The target is an HTH arsR-type domain-containing protein from bacteria: MKFEKVDEMAMFYKVIGDPTRVKILYTLLEKEHNVSEIADALEMTPSAISHQLSRLKQFRLVKSKRVGKEIYYSLDDDHVLQIFNLTLEHLEHQ

The starting antibody Fv, numbered sequentially along each chain: VH: EVQLVESGGGLVQPGGSLRLSCAASGYTIRSYAMHWVRQAPGKGLEWVARVLVRFGEPSYNQKFKGRFTLSVDNSKNTAYLQMNSLRAEDTAVYYCARRFMDWWGQGTLVTVSS VL: DIQMTQSPSSLSASVGDRVTITCRSSQSLLVDPDNYVLHWYQQKPGKAPKLLIYTTSNLQSGVPSRFSGSGSGTDFTLTISSLQPEDFATYFCSQTLDLPYTFGQGTKVEIK

Predicted complex (target, then binder):
Amino acid sequence: MKFEKVDEMAMFYKVIGDPTRVKILYTLLEKEHNVSEIADALEMTPSAISHQLSRLKQFRLVKSKRVGKEIYYSLDDDHVLQIFNLTLEHLEHQ
Amino acid sequence: EVQLVESGGGLVQPGGSLRLSCAASGYTIRSYAMHWVRQAPGKGLEWVARVLVRFGEPSYNQKFKGRFTLSVDNSKNTAYLQMNSLRAEDTAVYYCARRFMDWWGQGTLVTVSS
Amino acid sequence: DIQMTQSPSSLSASVGDRVTITCRSSQSLLVDPDNYVLHWYQQKPGKAPKLLIYTTSNLQSGVPSRFSGSGSGTDFTLTISSLQPEDFATYFCSQTLDLPYTFGQGTKVEIK
């Protein structure tokens, strides 16, 4: 691991280490969702969810695509999925 | 069309228990939060509990201190409120309501009386 | 707990009158910039509450446009621009910022 990655790695985990953002990521494990669907699941406003998604996207934890008039979010790549699944597996052994 | 139908209310003696049901139709409960709200006769509204159904995460009004337990059965599209150690002051109409309490059932009356 | 206080507790008005009901919270209901999680409900005798306005000013689908909401911070208002006979009901505000969620004590609107 390079020195220039230490600060980036620390921030990456800090962004994940929020219960609301964990719930958003958990919602996206199964499939992609638009803002309204995520907001409904967490009982939050669409604007609050959009803010959280913007932060997750900034750190490449999620990605977006336009499908018609809707914007759908998914986990950014397989590495994000693997990190989340390894974390869940570790916690289940506890 | 969205419908929420409460059942399981009735007359019970102090110290008794009841389980209320909220059967949902016209949508899948896993997609939304579910609430229980009560209203004593001639009184205002009192929030009882909420579950974020997708996560199985209940939250309770502390006033009820473990006497009430909220649960869900996704296969039946139904939420439940288990009420234990009932007191006269628990006499109320109990409503279930969807996220942000945007849609309400018609309520079920619980009467706690000697 | 966030306390919700409505004013007045009751009022009498004639059909066609403009009616204003206020709700004050014990702390700001701001959830993100310019959004306050304050909601308004109508309850007719023997019926469940019905959502009128969500997030301060958003009219719920199927609610007549004579109903409107406004406010910020801790002070919020429900307005009925031209009271109709079917608007005889009790009105409640609620907050969904923090648990436990709380309601105002209600305002009973009576038609003269």

All structures and binding outcomes here are computed, not measured.

## Variant 1

VH L52G/R99I replaces Leu52, which rests against target Leu42, and Arg99, which salt-bridges target Asp40 and touches Glu43. My guess from the modelling is that this greatly weakens binding. No reliable pose emerges, possibly because a hydrophobic contact and a charge pair go together.

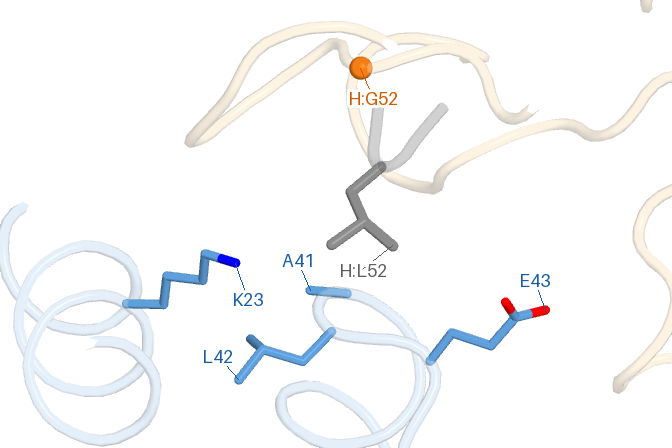
VH L52G overlaid on the earlier pose, with the old side chain gray, the new residue orange and target Lys23, Ala41, Leu42 and Glu43 blue. The close-ups each come from a single predicted structure, whose polar contacts are dashed; the text follows the consensus of the predictions, so the two can differ.

## Variant 2

VH R54M replaces an arginine that touches target Thr27 and pairs with Glu30, while VL V31D changes a noncontacting residue. Predicted affinity comes out ahead of the start, making this the current lead. VH Met54 lies against target Tyr26, Thr27 and Ala41, and VL Pro33 gains target Ala48, though VH Arg30 also loses Glu30. Nonpolar packing may outweigh those salt bridges, but VL Asp31 could contribute indirectly.

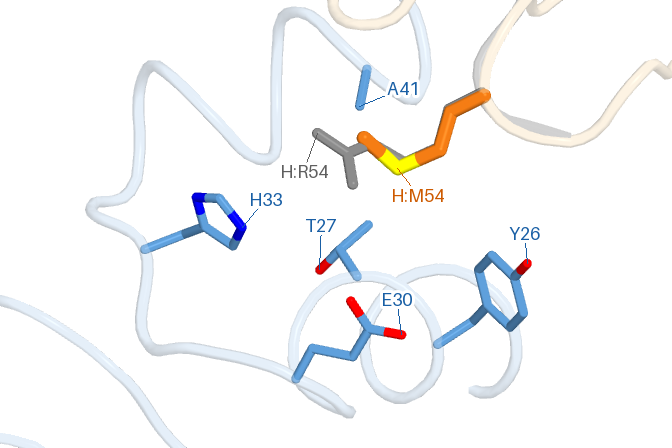
VH R54M with target Tyr26, Thr27, Glu30 and Ala41.

## Variant 3

VH S31M/R99Y alters a backbone partner of target Ala41 and the Asp40 bridge. VL D32S/N35E alters a glancing contact with target Ala48 and His51, and hydrogen bonds to Thr45 and Ser47. This variant will presumably show far weaker modelled binding than the current lead. Its placement is uncertain, leaving the cause open.

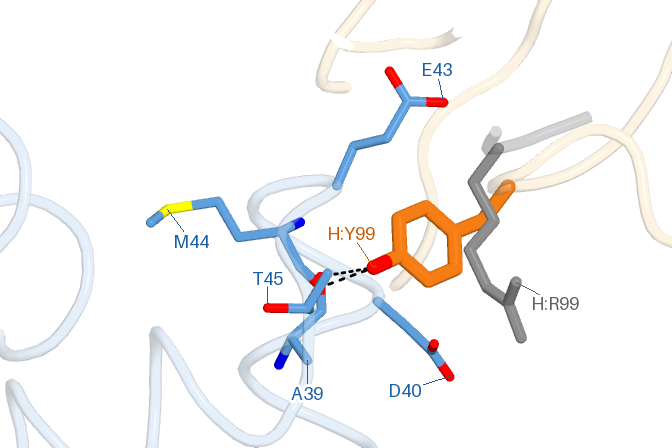
VH R99Y with target Asp40, Glu43 and Met44.

## Variant 4

VH M54I changes the methionine on target Tyr26, Thr27 and Ala41, and VL N35I the asparagine bonded to Thr45 and Ser47. I expect the pair to weaken binding sharply. VH Ile54 misses Ala41 and VL Ile35 cannot hydrogen-bond through its side chain, so either could be responsible.

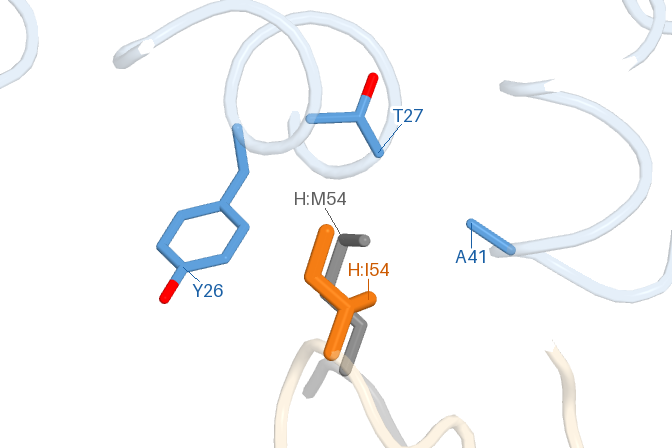
VH M54I with target Tyr26, Thr27 and Ala41.

## Variant 5

In VH E57Y/R98S/F100A, the old residues respectively pair with target Lys23, graze Glu43, and cover Glu43 and Met44. Computed affinity falls far behind the current lead. VH Ala100 keeps only the backbone bond to Glu43. The salt bridges to target Lys23 and Asp40 and the bond to Ala41 vanish, suggesting widespread loosening.

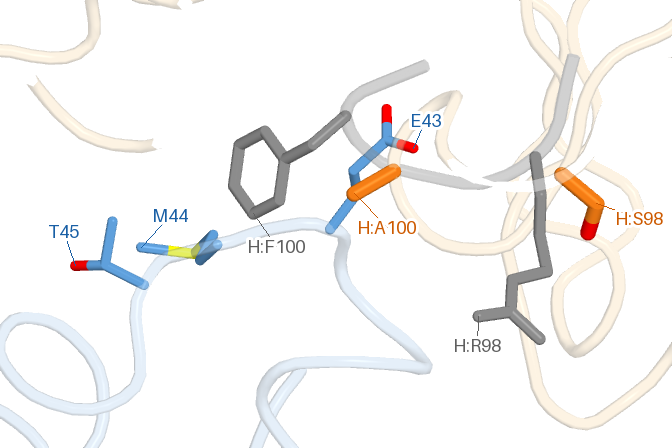
VH R98S/F100A with target Glu43, Met44 and Thr45.

## Variant 6

VH S31G/M34L replaces Ser31, backbone-bonded to target Ala41, and the noncontacting Met34. Binding is predicted to be on par with the current lead, which stays. Glycine keeps the bond, which needs no side chain.

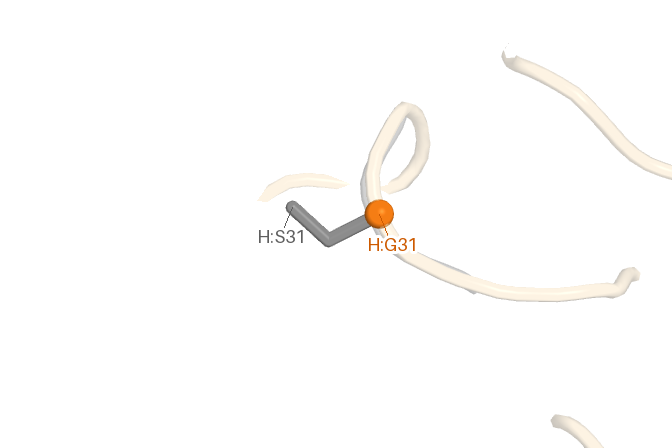
VH S31G, with no target residue near enough to draw.

## Variant 7

VH L52F/F55I/F100L changes Leu52 on target Leu42, Phe55 on target Lys23, Tyr26, Thr27 and Leu42, and Phe100 on target Glu43 and Met44. VL Y101F changes a residue grazing Glu43. My guess from the prediction is that binding weakens greatly. Most contacts persist, but VH Leu100 misses Met44 and VL Asn35 loses target Ser47. Aromatic shape at VH 55 or 100 may matter beyond hydrophobicity.

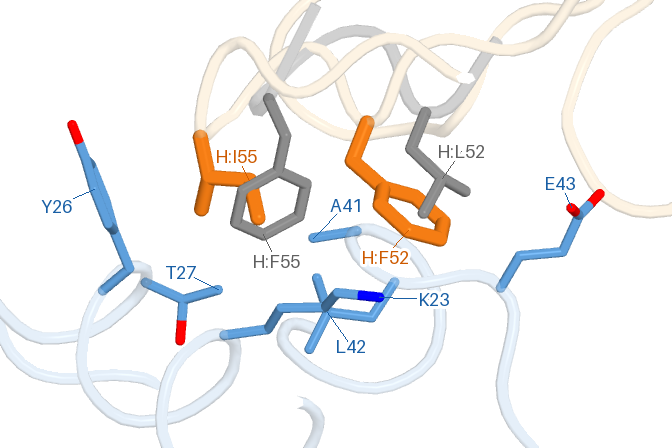
VH L52F/F55I with target Lys23, Tyr26, Thr27 and Leu42.

## Variant 8

VH R50Q/F55L/R99Y replaces the arginines paired with target Glu43 and Asp40, plus the ring over Tyr26 and Leu42. Predicted affinity comes out far behind the current lead. No dependable pose is found, plausibly because these acids lose their positive partners.

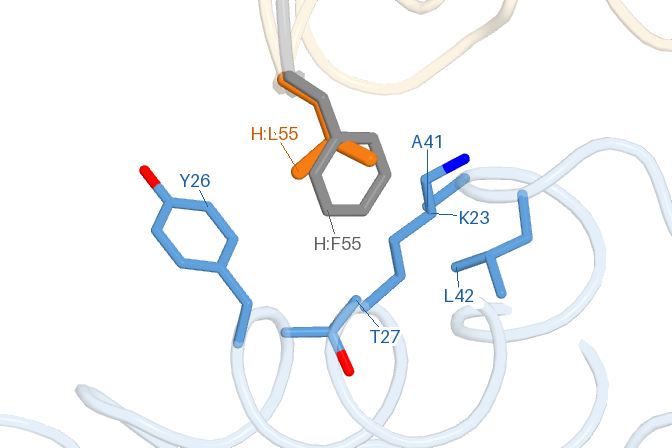
VH F55L overlaid on the earlier pose, with target Lys23, Tyr26, Thr27 and Leu42.

## Variant 9

VH R99N replaces the partner of target Asp40, and VL D32K a residue skimming Ala48 and His51. Modelled binding will presumably match the current lead, so neither is kept. VH Asn99 bonds to the Asp40 backbone and still touches target Glu43, while VL Asn35 loses target Ser47. A neutral polar contact may therefore substitute for the salt bridge.

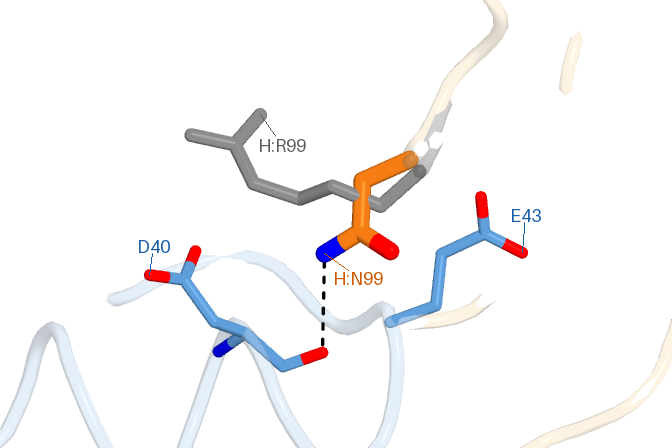
VH R99N with target Asp40 and Glu43.

## Variant 10

VH M34L/G56L changes noncontacting residues, and VL P33Y a CDR-L1 proline against target Ser47, Ala48 and His51. I expect this to strengthen binding, and it becomes the current lead. VL Tyr33 meets target Met44, Ala48 and His51 and hydrogen-bonds to Gln52. A broad ring with a polar tip is the likeliest explanation, though it is not tested alone.

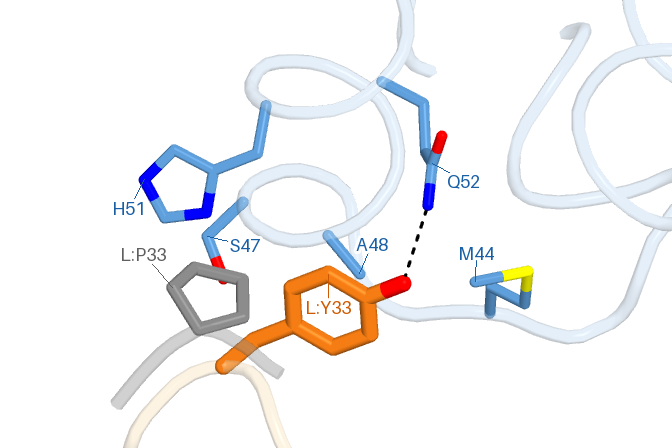
VL P33Y with target Met44, Ala48, His51 and Gln52.

## Variant 11

VH R30Q/Y32F/F55W changes residues that respectively brush target Tyr26, rest on Asp40, and cover the patch around Leu42. Set against the current lead, computed affinity comes out behind. VH Phe32 keeps Asp40, Trp55 adds target Ala41, and Gln30 loses only a faint touch, so the contacts do not explain the drop.

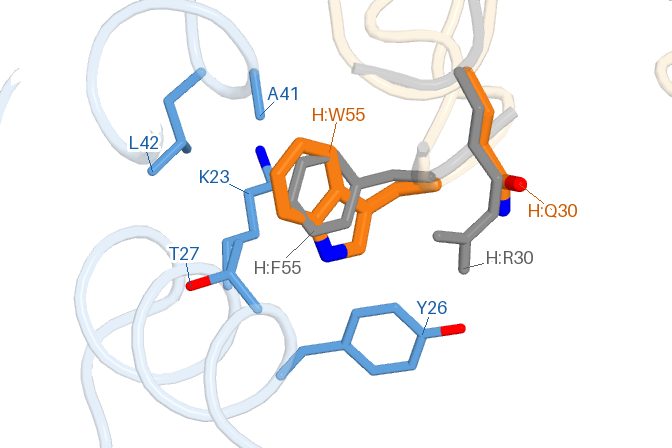
VH R30Q/F55W with target Lys23, Tyr26, Ala41 and Leu42.

## Variant 12

VH S31G, at the backbone bond to target Ala41, joins VL N35T, at the bonds to Thr45 and Ser47. The variant is predicted to bind about as well as the current lead and is not kept. The backbone bond survives while VL Thr35 merely grazes Thr45, so the asparagine's bonds seem dispensable here.

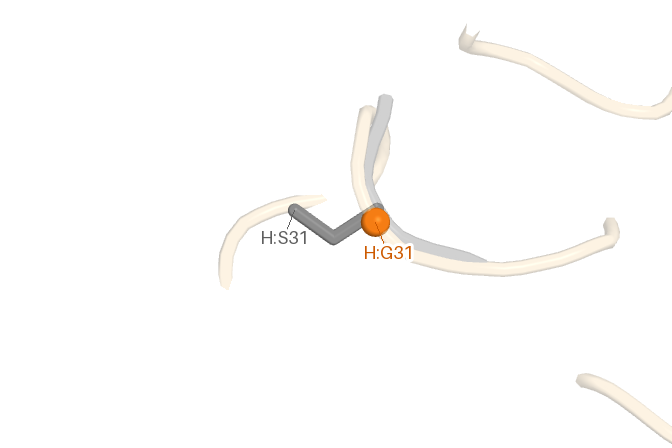
VH S31G, without target residues in view.

## Variant 13

VH R99I/F100M replaces the CDR-H3 pair holding target Asp40, Glu43 and Met44. My guess from the modelling is that this weakens binding severely. VH Ile99 has no stable contact and Met100 hardly reaches Glu43, suggesting that the loop loses its grip.

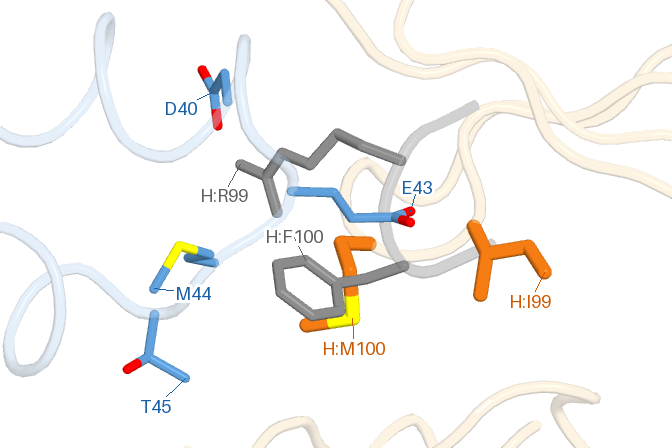
VH R99I/F100M with target Asp40, Glu43 and Met44.

## Variant 14

VH S31N/H35R/R50K/R99K changes the partners of target Ala41 (Ser31), Glu43 (His35 and Arg50) and Asp40 (Arg99). Predicted affinity trails the current lead. Both acids still have salt bridges, but VH Lys99 leaves Glu43, and VL contacts with target His51 and Ser47 disappear. Positive charge apparently needs suitable geometry too.

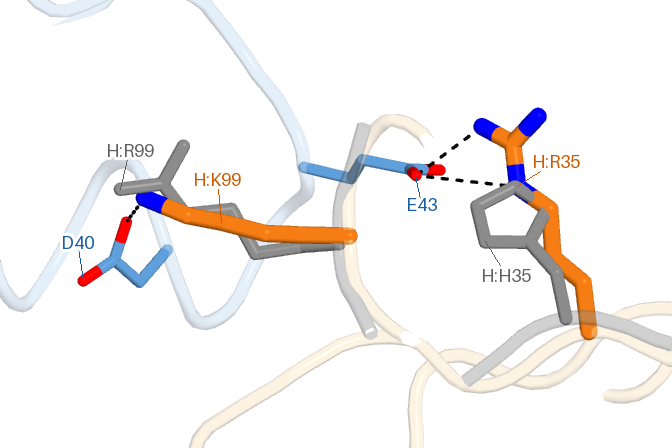
VH H35R/R99K with target Asp40 and Glu43.

## Variant 15

VH R98N/F100Y changes the now noncontacting Arg98 and the ring on target Glu43 and Met44. It will presumably show weaker computed binding than the current lead. VH Tyr100 bonds to the target backbone at Met44 and Thr45, but its own backbone bond to Glu43 goes, as does VH Arg99's packing there. A looser hold on Glu43 may outweigh the gains.

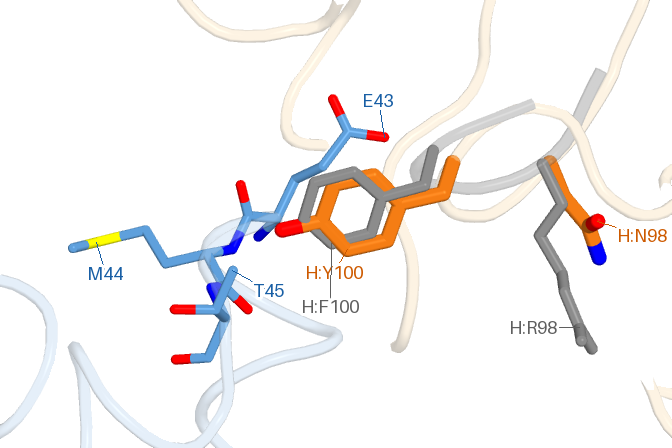
VH R98N/F100Y with target Glu43, Met44 and Thr45.

## Variant 16

VH L52R replaces the leucine on target Leu42, and VL Y33L the tyrosine on Met44, Ala48, His51 and Gln52. I expect this to weaken binding greatly. The complex cannot be placed reliably; a charge beside Leu42 and the missing ring are both plausible causes.

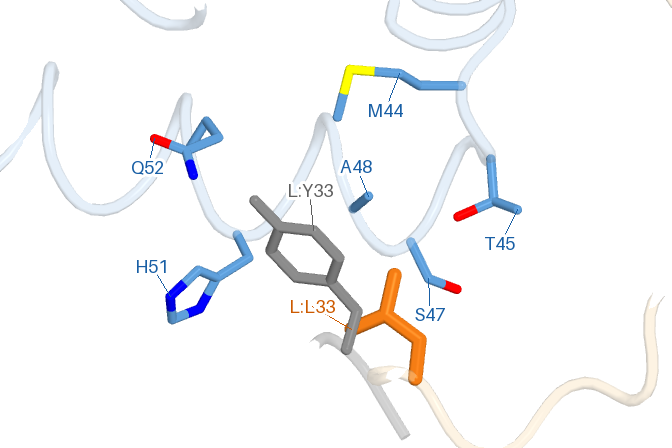
VL Y33L with target Met44, Ala48, His51 and Gln52.

## Variant 17

In VH S31G/P58I with VL V37M/D98E, only VH Ser31 starts with a stable contact, to target Ala41. Predicted affinity comes out ahead, giving a new current lead. VL Met37 reaches target Thr45, VL Tyr101 bonds to Glu43, and VH Phe55 adds Ala41. Since earlier S31G variants come out even, the other replacements probably drive this closer fit.

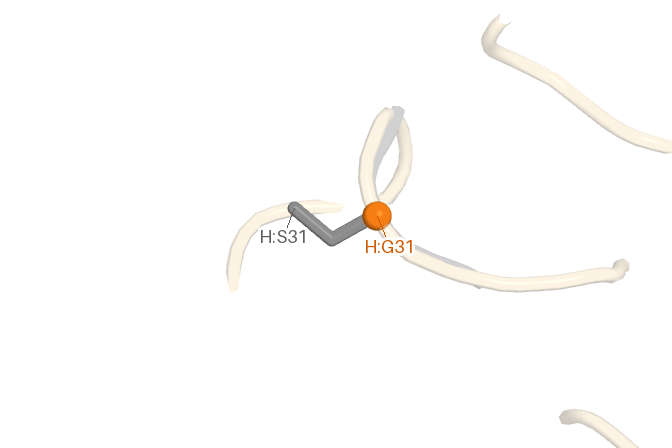
VH S31G, with no target residue within drawing range.

## Variant 18

VH F55Q changes the ring on the target's Tyr26 and Leu42 patch. VL D31S/Y33D changes a faint contact with target Thr45 and the ring on Ala48, His51 and Gln52. Modelled binding will presumably be far weaker than the current lead's. VH Gln55 bonds to target Thr27 and VL Asp33 to Thr45, Ser47 and Ala48, but these bonds seemingly cannot repay the lost aromatic packing.

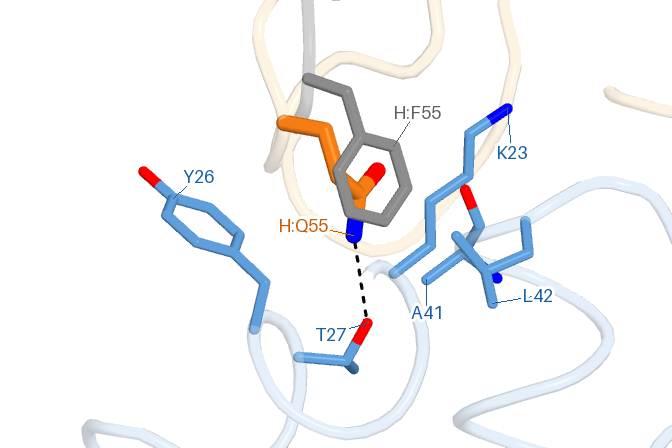
VH F55Q with target Lys23, Tyr26, Thr27 and Leu42.

## What the predictions favor

The best design is variant 17, carrying VH S31G/M34L/R54M/G56L/P58I and VL V31D/P33Y/V37M/D98E. It has a confidently modelled interface and is predicted to bind far better than the start.

Its sequence: VH: EVQLVESGGGLVQPGGSLRLSCAASGYTIRGYALHWVRQAPGKGLEWVARVLVMFLEISYNQKFKGRFTLSVDNSKNTAYLQMNSLRAEDTAVYYCARRFMDWWGQGTLVTVSS VL: DIQMTQSPSSLSASVGDRVTITCRSSQSLLDDYDNYMLHWYQQKPGKAPKLLIYTTSNLQSGVPSRFSGSGSGTDFTLTISSLQPEDFATYFCSQTLELPYTFGQGTKVEIK

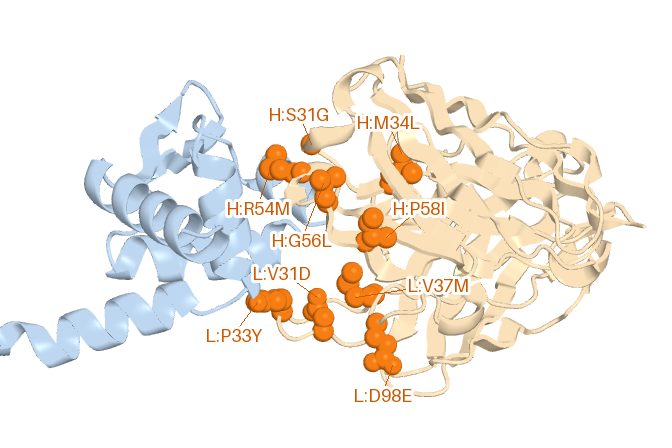
The final complex, with the target pale blue, the binder pale orange and side chains differing from the start as orange spheres.

The predictions favor surrounding target Glu43 with VH His35, Arg50 and Phe100 and VL Tyr101, which combine charge, hydrogen bonds and packing. Target Asp40 suits a polar partner at VH 99, either arginine or apparently asparagine. The patch of target Tyr26, Thr27, Ala41 and Leu42 favors nonpolar VH Leu52, Met54 and Phe55, with VH Glu57 pairing with target Lys23 alongside. VL Tyr33 suits the target helix at Ala48, His51 and Gln52, while VL Met37 and Asn35 meet target Thr45. VH 31 seems to need only its backbone.

Although replacements always come in groups, the predictions argue against isoleucine or tyrosine at VH 99, glycine or arginine at VH 52, swapping either phenylalanine at VH 55 and 100, and trading aromatic packing for extra hydrogen bonds.